Researcher: This site on Haloarcula 30S ribosomal protein S17e sets leucines between glutamates and arginines, so a binder must cover a greasy patch while accommodating both kinds of charge.

The target is MDADPQEIIDAGDRLLAEYPELFTEQYETNTRLVQRLVGVDSFRIRTRLTGYITRKKRTGNGTQR

The starting minibinder is SNEEEFRENGRKILKAQKHMLNIMSDFADDLGISEKTKNALLAESKAKMQQAIEKNKDKDSADDFLVDTVGDQAKTEREFMRRVRKLHAAQ

Predicted complex (target, then binder):
Amino acid sequence: MDADPQEIIDAGDRLLAEYPELFTEQYETNTRLVQRLVGVDSFRIRTRLTGYITRKKRTGNGTQR
Amino acid sequence: SNEEEFRENGRKILKAQKHMLNIMSDFADDLGISEKTKNALLAESKAKMQQAIEKNKDKDSADDFLVDTVGDQAKTEREFMRRVRKLHAAQ
């Protein structure tokens, strides 16, 4: 997975849909969850994916199911 | 409080387990695995997922409880999917 912003958004949205209510508003918790669920070797991709998921939980909340 | 965080994370873990088992069941159905075989594999996987909860509920932090348990459950899900694919290929 490249660093393309749309690919990060698509992957993050898939994780949020697949695991409703799992992710939190805490970046540190989410980065550990992403590492365990996805196994992405790139630090940049993992960080960007985690950042997107965390931002989505803080602003968009998980209410969309 | 620490006790509240553990309880909340336990609820998250059980919800994640439920979603994993539903996805696993649908995957086996899609690949034409017999109901008998599917139910046996799901029961085995569910038992392993419950064992992961028991193993990790004594962790020092609620975050470790959540992350380590979900991580163990995800490994169980991947094992299930691999076994289902192998059975499908043998059909």
């Amino acid at each position: 997975m490249d660093a393309d912003p749309q690919e990060i958004i698509d992957a993050g949205d898939r994780l949020l849909a697949e695991y409703p209510e799992l992710f939190t508003e805490q970046y540190e918790t989410n980065t550990r969850l992403v590492q365990r669920l996805v196994g992405v070797d790139s630090f940049r991709i993992r960080t960007r994916l985690t950042g997107y998921i965390t931002r989505k939980k803080r602003t968009g909340n998980g209410t969309q199911r | 409080s620490n006790e509240e965080e553990f309880r909340e994370n336990g609820r998250k873990i059980l919800k994640a387990q439920k979603h994993m088992l539903n996805i696993m069941s649908d995957f086996a159905d899609d690949l034409g695995i017999s109901e008998k075989t599917k139910n046996a594999l799901l029961a085995e996987s569910k038992a392993k997922m419950q064992q992961a909860i028991e193993k990790n509920k004594d962790k020092d932090s609620a975050d470790d409880f959540l992350v380590d348990t979900v991580g163990d459950q995800a490994k169980t899900e991947r094992e299930f999917m691999r076994r289902v694919r192998k059975l499908h290929a043998a059909q």

How do they meet?

Modeller: Binder helix 1 lies along target E18 to E21. Helix 3 covers target L22, L33 and L37 and offers aspartates to target R32 and R36. Every structure and binding verdict here is computed rather than measured.

Researcher: What do V67→Q and G71→E do in helix 3?

Modeller: They are predicted to impair binding severely. Binder V67 rests against target R32, L33 and R36, while G71 grazes R36. The variant cannot be placed reliably, so lost hydrophobic contact and crowding are only possible explanations. The start remains the best design so far.

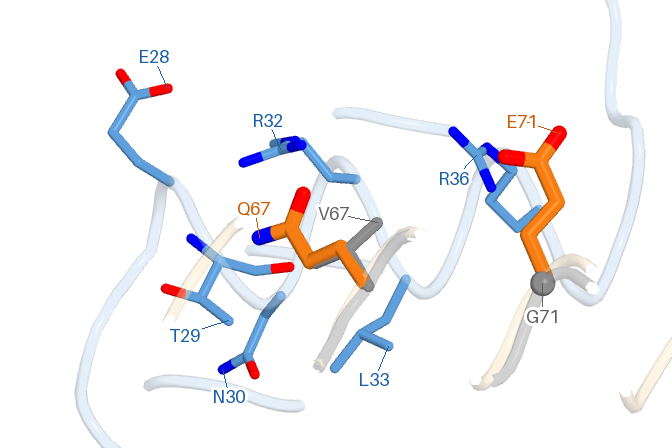
V67→Q and G71→E are overlaid on the earlier pose near target R32, L33 and R36, with old side chains gray, new ones orange and target residues blue. Throughout, dashed lines are the polar contacts of just the one model drawn; the text counts only contacts that most of the models share.

Researcher: And K15→A in helix 1 with D63→N in helix 3?

Modeller: Predicted binding is about the same, and neither is kept. Alanine gives up the salt bridge to target E21, while asparagine preserves the hydrogen bond to target T29 and adds packing there. Either both charges are dispensable or the effects offset each other.

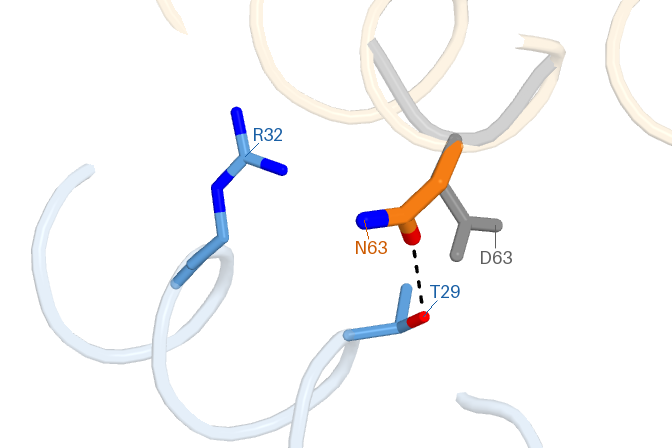
D63→N is shown beside target T29 and R32.

Researcher: What about K12→A in helix 1 and K75→E in helix 3?

Modeller: The pair is expected to help, and both carry forward. Binder K12 brushes target E21, L22 and T24, whereas alanine reaches only E21. Position 75 makes no lasting contact either way. Elsewhere, target R36 loses its packing with binder V67 and gains a salt bridge to binder D72. A more negative helix 3 may suit the target's arginines, but neither substitution is isolated.

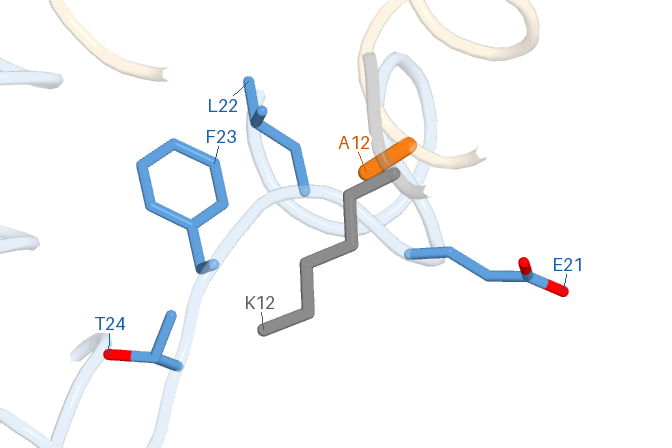
K12→A is shown with target E21, L22, F23 and T24.

Researcher: From there, how do A12→Y and V70→T fare?

Modeller: The calculation strongly disfavors them, so both are dropped. Binder A12 only skims target E21, but V70 in helix 3 nestles among target L22, L33 and L37. No dependable arrangement emerges for the variant. Threonine may put a hydroxyl in greasy surroundings, or tyrosine may be too bulky.

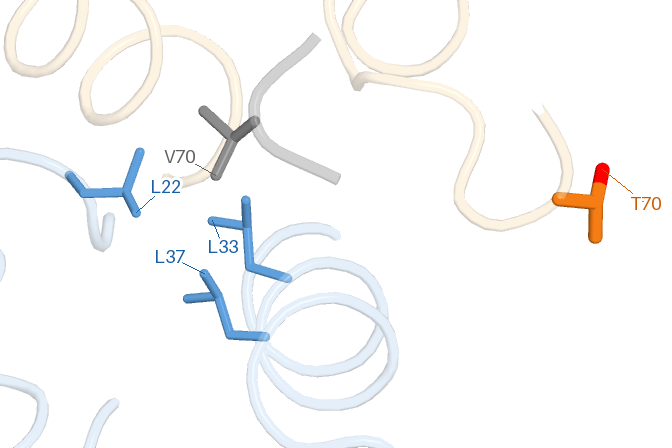
V70→T is overlaid on the earlier pose among target L22, L33 and L37.

Researcher: What happens with D72→S and R78→E in helix 3?

Modeller: They are expected to hurt badly and are not kept. Binder D72 pairs with target R36, and R78 hydrogen-bonds to the target backbone at R36 and L37. The new contacts are uncertain, but serine lacks the charge for the first role, and glutamate cannot replace arginine as a hydrogen-bond donor.

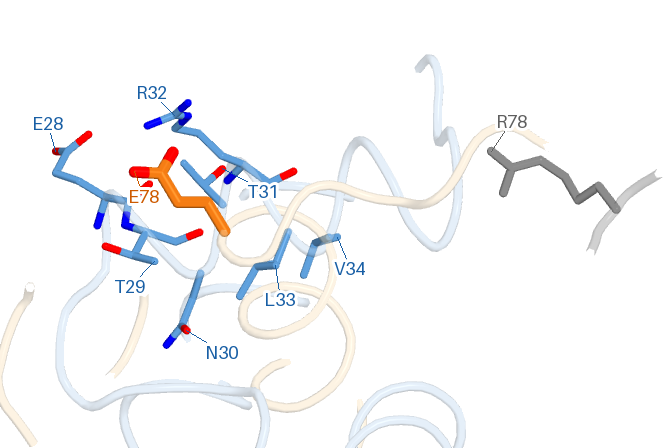
R78→E is overlaid on the earlier pose, with target E28 through V34 drawn.

Researcher: And K15→A with G71→D?

Modeller: Predicted binding is greatly impaired, and the design is set aside without a reliable placement. Binder K15's bridge to target E21 is also absent from an earlier, neutral pair, so suspicion falls on aspartate. Despite its complementary charge, it may not fit where glycine approaches target R36.

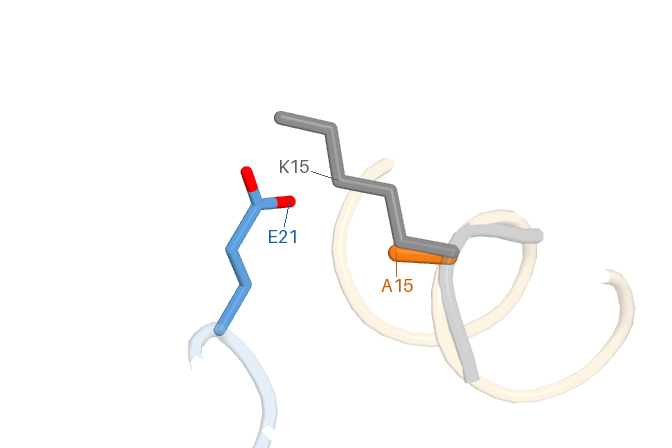
K15→A is shown beside target E21.

Researcher: How about V70→M with G71→E?

Modeller: This design is heavily disfavored by the calculation and discarded. Binder V70 contacts the target leucines, with G71 next to target R36. Longer side chains might hold helix 3 off that surface, though the variant's position is unresolved.

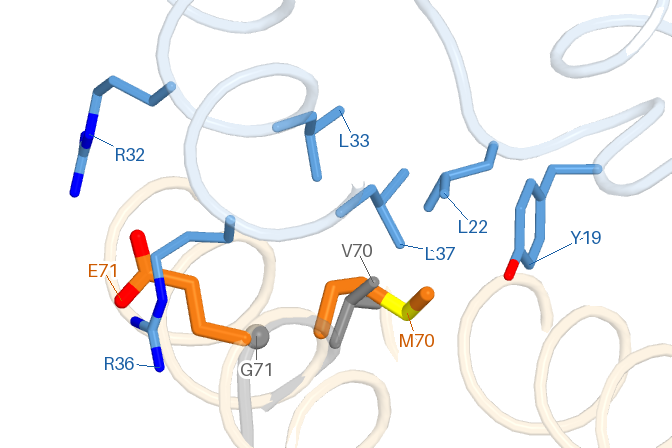
V70→M and G71→E are overlaid on the earlier pose near target L22, L33, R36 and L37.

Researcher: What of A12→K, with K59→E in a binder loop?

Modeller: The prediction hardly moves, so the best design so far stands. Lysine adds light contacts with target L22, F23 and T24 to the one with E21. Binder position 59 has no stable partner on the target before or after. This suggests that alanine at 12 is not essential.

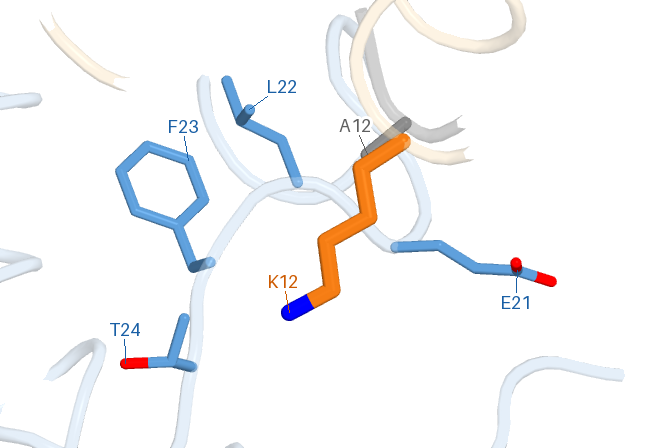
A12→K is shown with target E21, L22, F23 and T24.

Researcher: And V70→L with D72→E?

Modeller: Together they are expected to hurt greatly, and neither stays. Each preserves its chemistry but lengthens a side chain, one facing the target leucines and the other bridging to target R36. Exact reach may matter, although there is no trustworthy model of the new contacts.

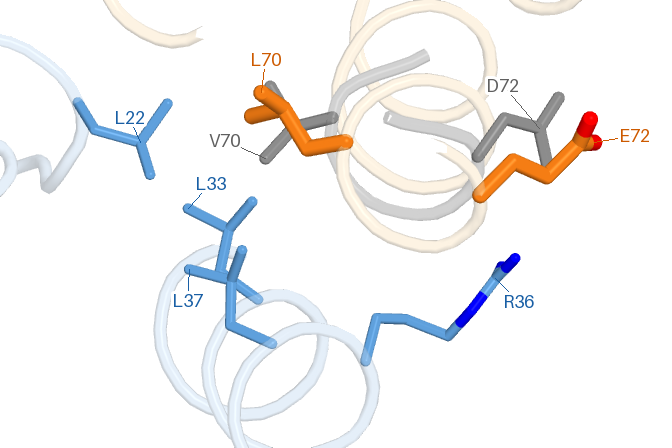
V70→L and D72→E are shown with target L22, L33, R36 and L37.

Researcher: What does K15→A do alongside E77→M in helix 3?

Modeller: The pair is predicted to improve binding and joins the best design so far. Binder A15 still lies against target E21, without the salt bridge. Methionine, like the glutamate it replaces, only grazes target Y19. These contacts do not explain the gain.

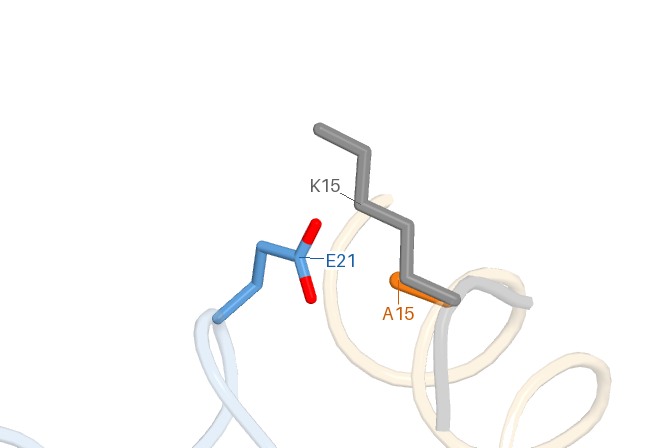
K15→A is shown next to target E21.

Researcher: How do A16→L in helix 1 and G71→Y fare?

Modeller: The calculation disfavors them sharply, and both are dropped. Binder A16 lightly touches target Y19, and the backbone of G71 now hydrogen-bonds to target R36. Added bulk at either position could prevent close approach, but the variant has no credible docking to confirm that.

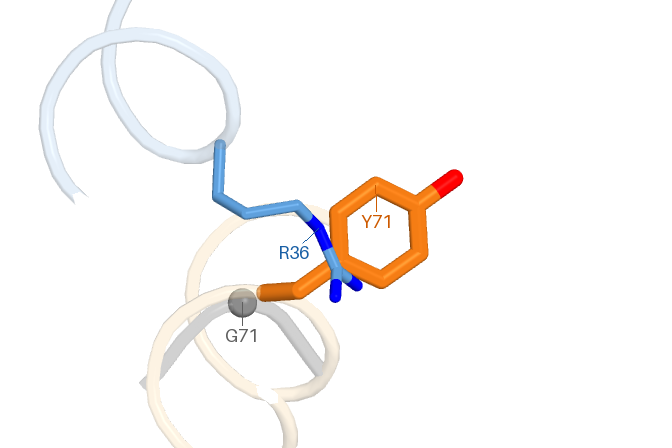
G71→Y is overlaid on the earlier pose beside target R36.

Researcher: What about L66→K and V67→A in helix 3?

Modeller: They are predicted to impair binding severely and are not kept. Binder L66 leans on target L33, while lysine turns to L22 and hydrogen-bonds to the target backbone at E21 and L22. Alanine retains V67's contact with target L33 but loses R32. Binder A12 and A16 gain packing, yet H19, M20 and I23 lose theirs with target P20, Y19 and E18, respectively. Removing hydrophobic support from helix 3 may shift helix 1 too.

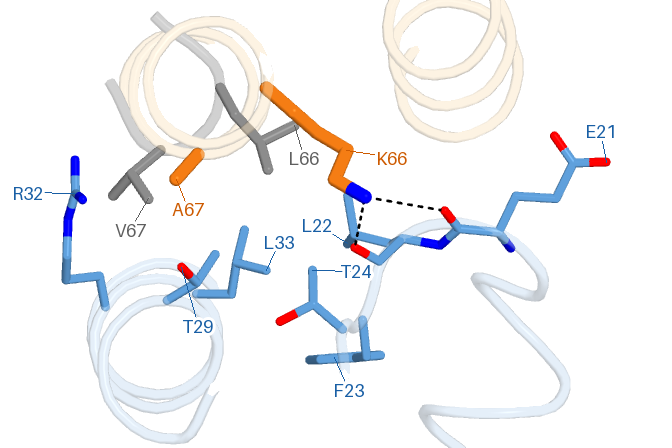
L66→K and V67→A are shown with target E21, L22, R32 and L33.

Researcher: And H19→I in helix 1 with D72→K?

Modeller: That design is expected to hurt binding greatly and is set aside. Binder H19 contacts target Y19 and P20 and hydrogen-bonds to E21. Isoleucine lies against target E18 and Y19 without that bond. Target R36 loses both its salt bridge to binder position 72 and its hydrogen bond with binder G71, plausibly because lysine repels it.

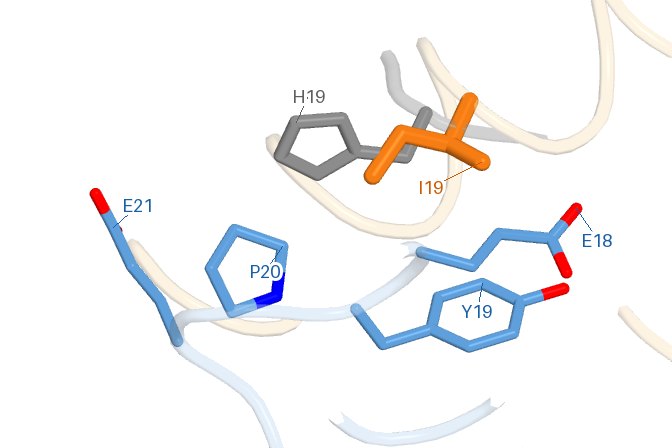
H19→I is shown with target E18, Y19, P20 and E21.

Researcher: What happens with A12→K and H19→S?

Modeller: The calculation favors them, and both carry forward. Lysine again brushes target E21 through T24. Serine keeps histidine's contact with target Y19, gives up P20, and trades the hydrogen bond with E21 for one to the backbone of target E18. A short hydroxyl side chain may suit that backbone. Lysine's earlier neutral pairing points toward serine, without isolating it.

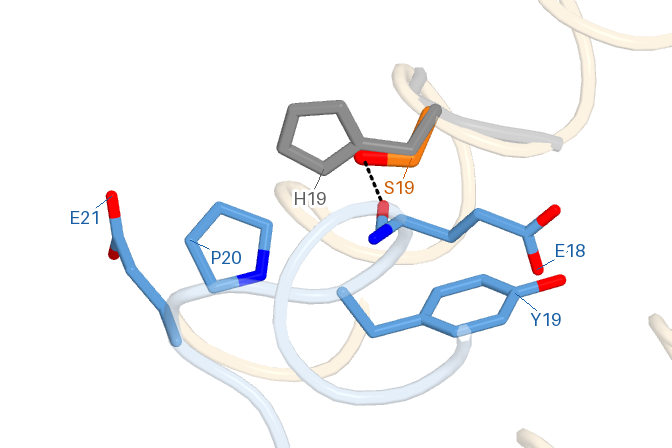
H19→S is shown with target E18, Y19, P20 and E21.

Researcher: How about L66→F and A74→E in helix 3?

Modeller: Modelled binding is badly impaired, so neither stays. Phenylalanine adds target L22 and T29 to leucine's contact with L33, and glutamate presses against target L37, which alanine only skims. However, binder V70 loses target L37, and binder G71 and D72 lose their bonds to target R36. The extra bulk may displace helix 3.

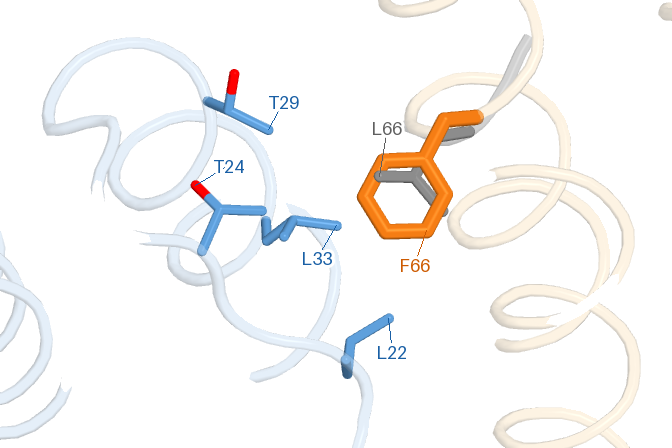
L66→F is shown with target L22, T24, T29 and L33.

Researcher: And I23→T in helix 1 with G71→I?

Modeller: They are strongly disfavored by the calculation and discarded. The variant's placement is uncertain. Threonine may weaken binder I23's packing against target E18, while branched isoleucine may obstruct the backbone hydrogen bond from binder position 71 to target R36.

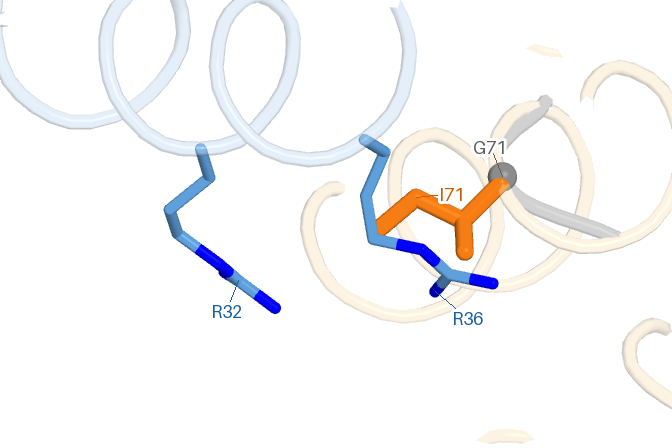
G71→I is overlaid on the earlier pose near target R32 and R36.

Researcher: What do V70→L and M77→W do?

Modeller: They are expected to hurt severely and are not kept. Leucine holds target L22 and L33 but loses L37, and tryptophan lacks methionine's faint contact with target Y19. Binder D68 loses its bridge to target R32, while binder G71 and D72 lose their bonds to target R36. This again suggests that helix 3 seats poorly with a larger residue at 70, though tryptophan may contribute.

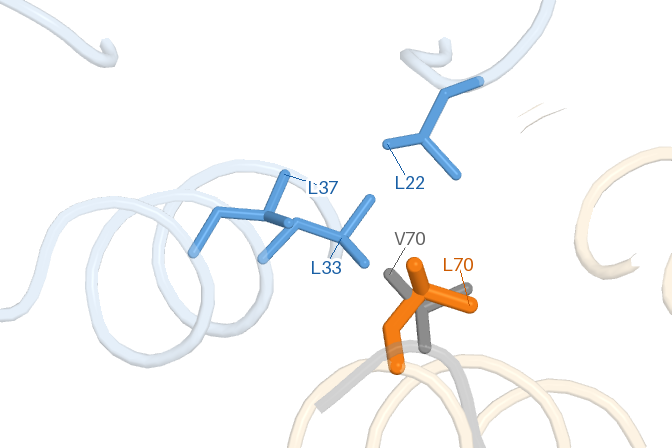
V70→L is shown among target L22, L33 and L37.

Researcher: Which design ranks highest overall?

Modeller: The one carrying K15→A, H19→S, K75→E and E77→M, with lysine back at 12. Its interface is confidently modelled, and it is predicted to bind far better than the start.

Its sequence is SNEEEFRENGRKILAAQKSMLNIMSDFADDLGISEKTKNALLAESKAKMQQAIEKNKDKDSADDFLVDTVGDQAETMREFMRRVRKLHAAQ

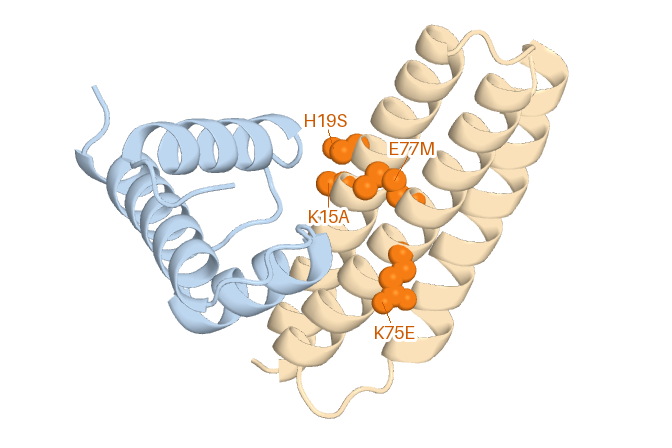
The whole complex shows the target in pale blue and the binder in pale orange, with side chains that differ from the start as orange spheres.

Researcher: What does this target want from a binder?

Modeller: The predictions favor a closely seated helix 3, with moderately sized hydrophobic residues, binder L66, V67 and V70, over the target leucines. Binder G71 appears to leave room for a backbone hydrogen bond to target R36. Around this core, binder D64 and D68 pair with target R32, binder D72 pairs with target R36, and binder R78 bonds to that arginine's backbone. Either aspartate or asparagine at binder position 63 can hydrogen-bond to target T29.

On helix 1, the favored design has small, polar S19 at the backbone of target E18, with hydrophobic M20 and I23 against target Y19 and E18. A salt bridge to target E21 seems optional.

Because the substitutions come in pairs, rules for single positions are inferences. Still, every design that replaces binder L66, V67, V70, G71 or D72 is strongly disfavored. The predictions therefore favor keeping the aspartate at 72 and avoiding added bulk or polarity in the core.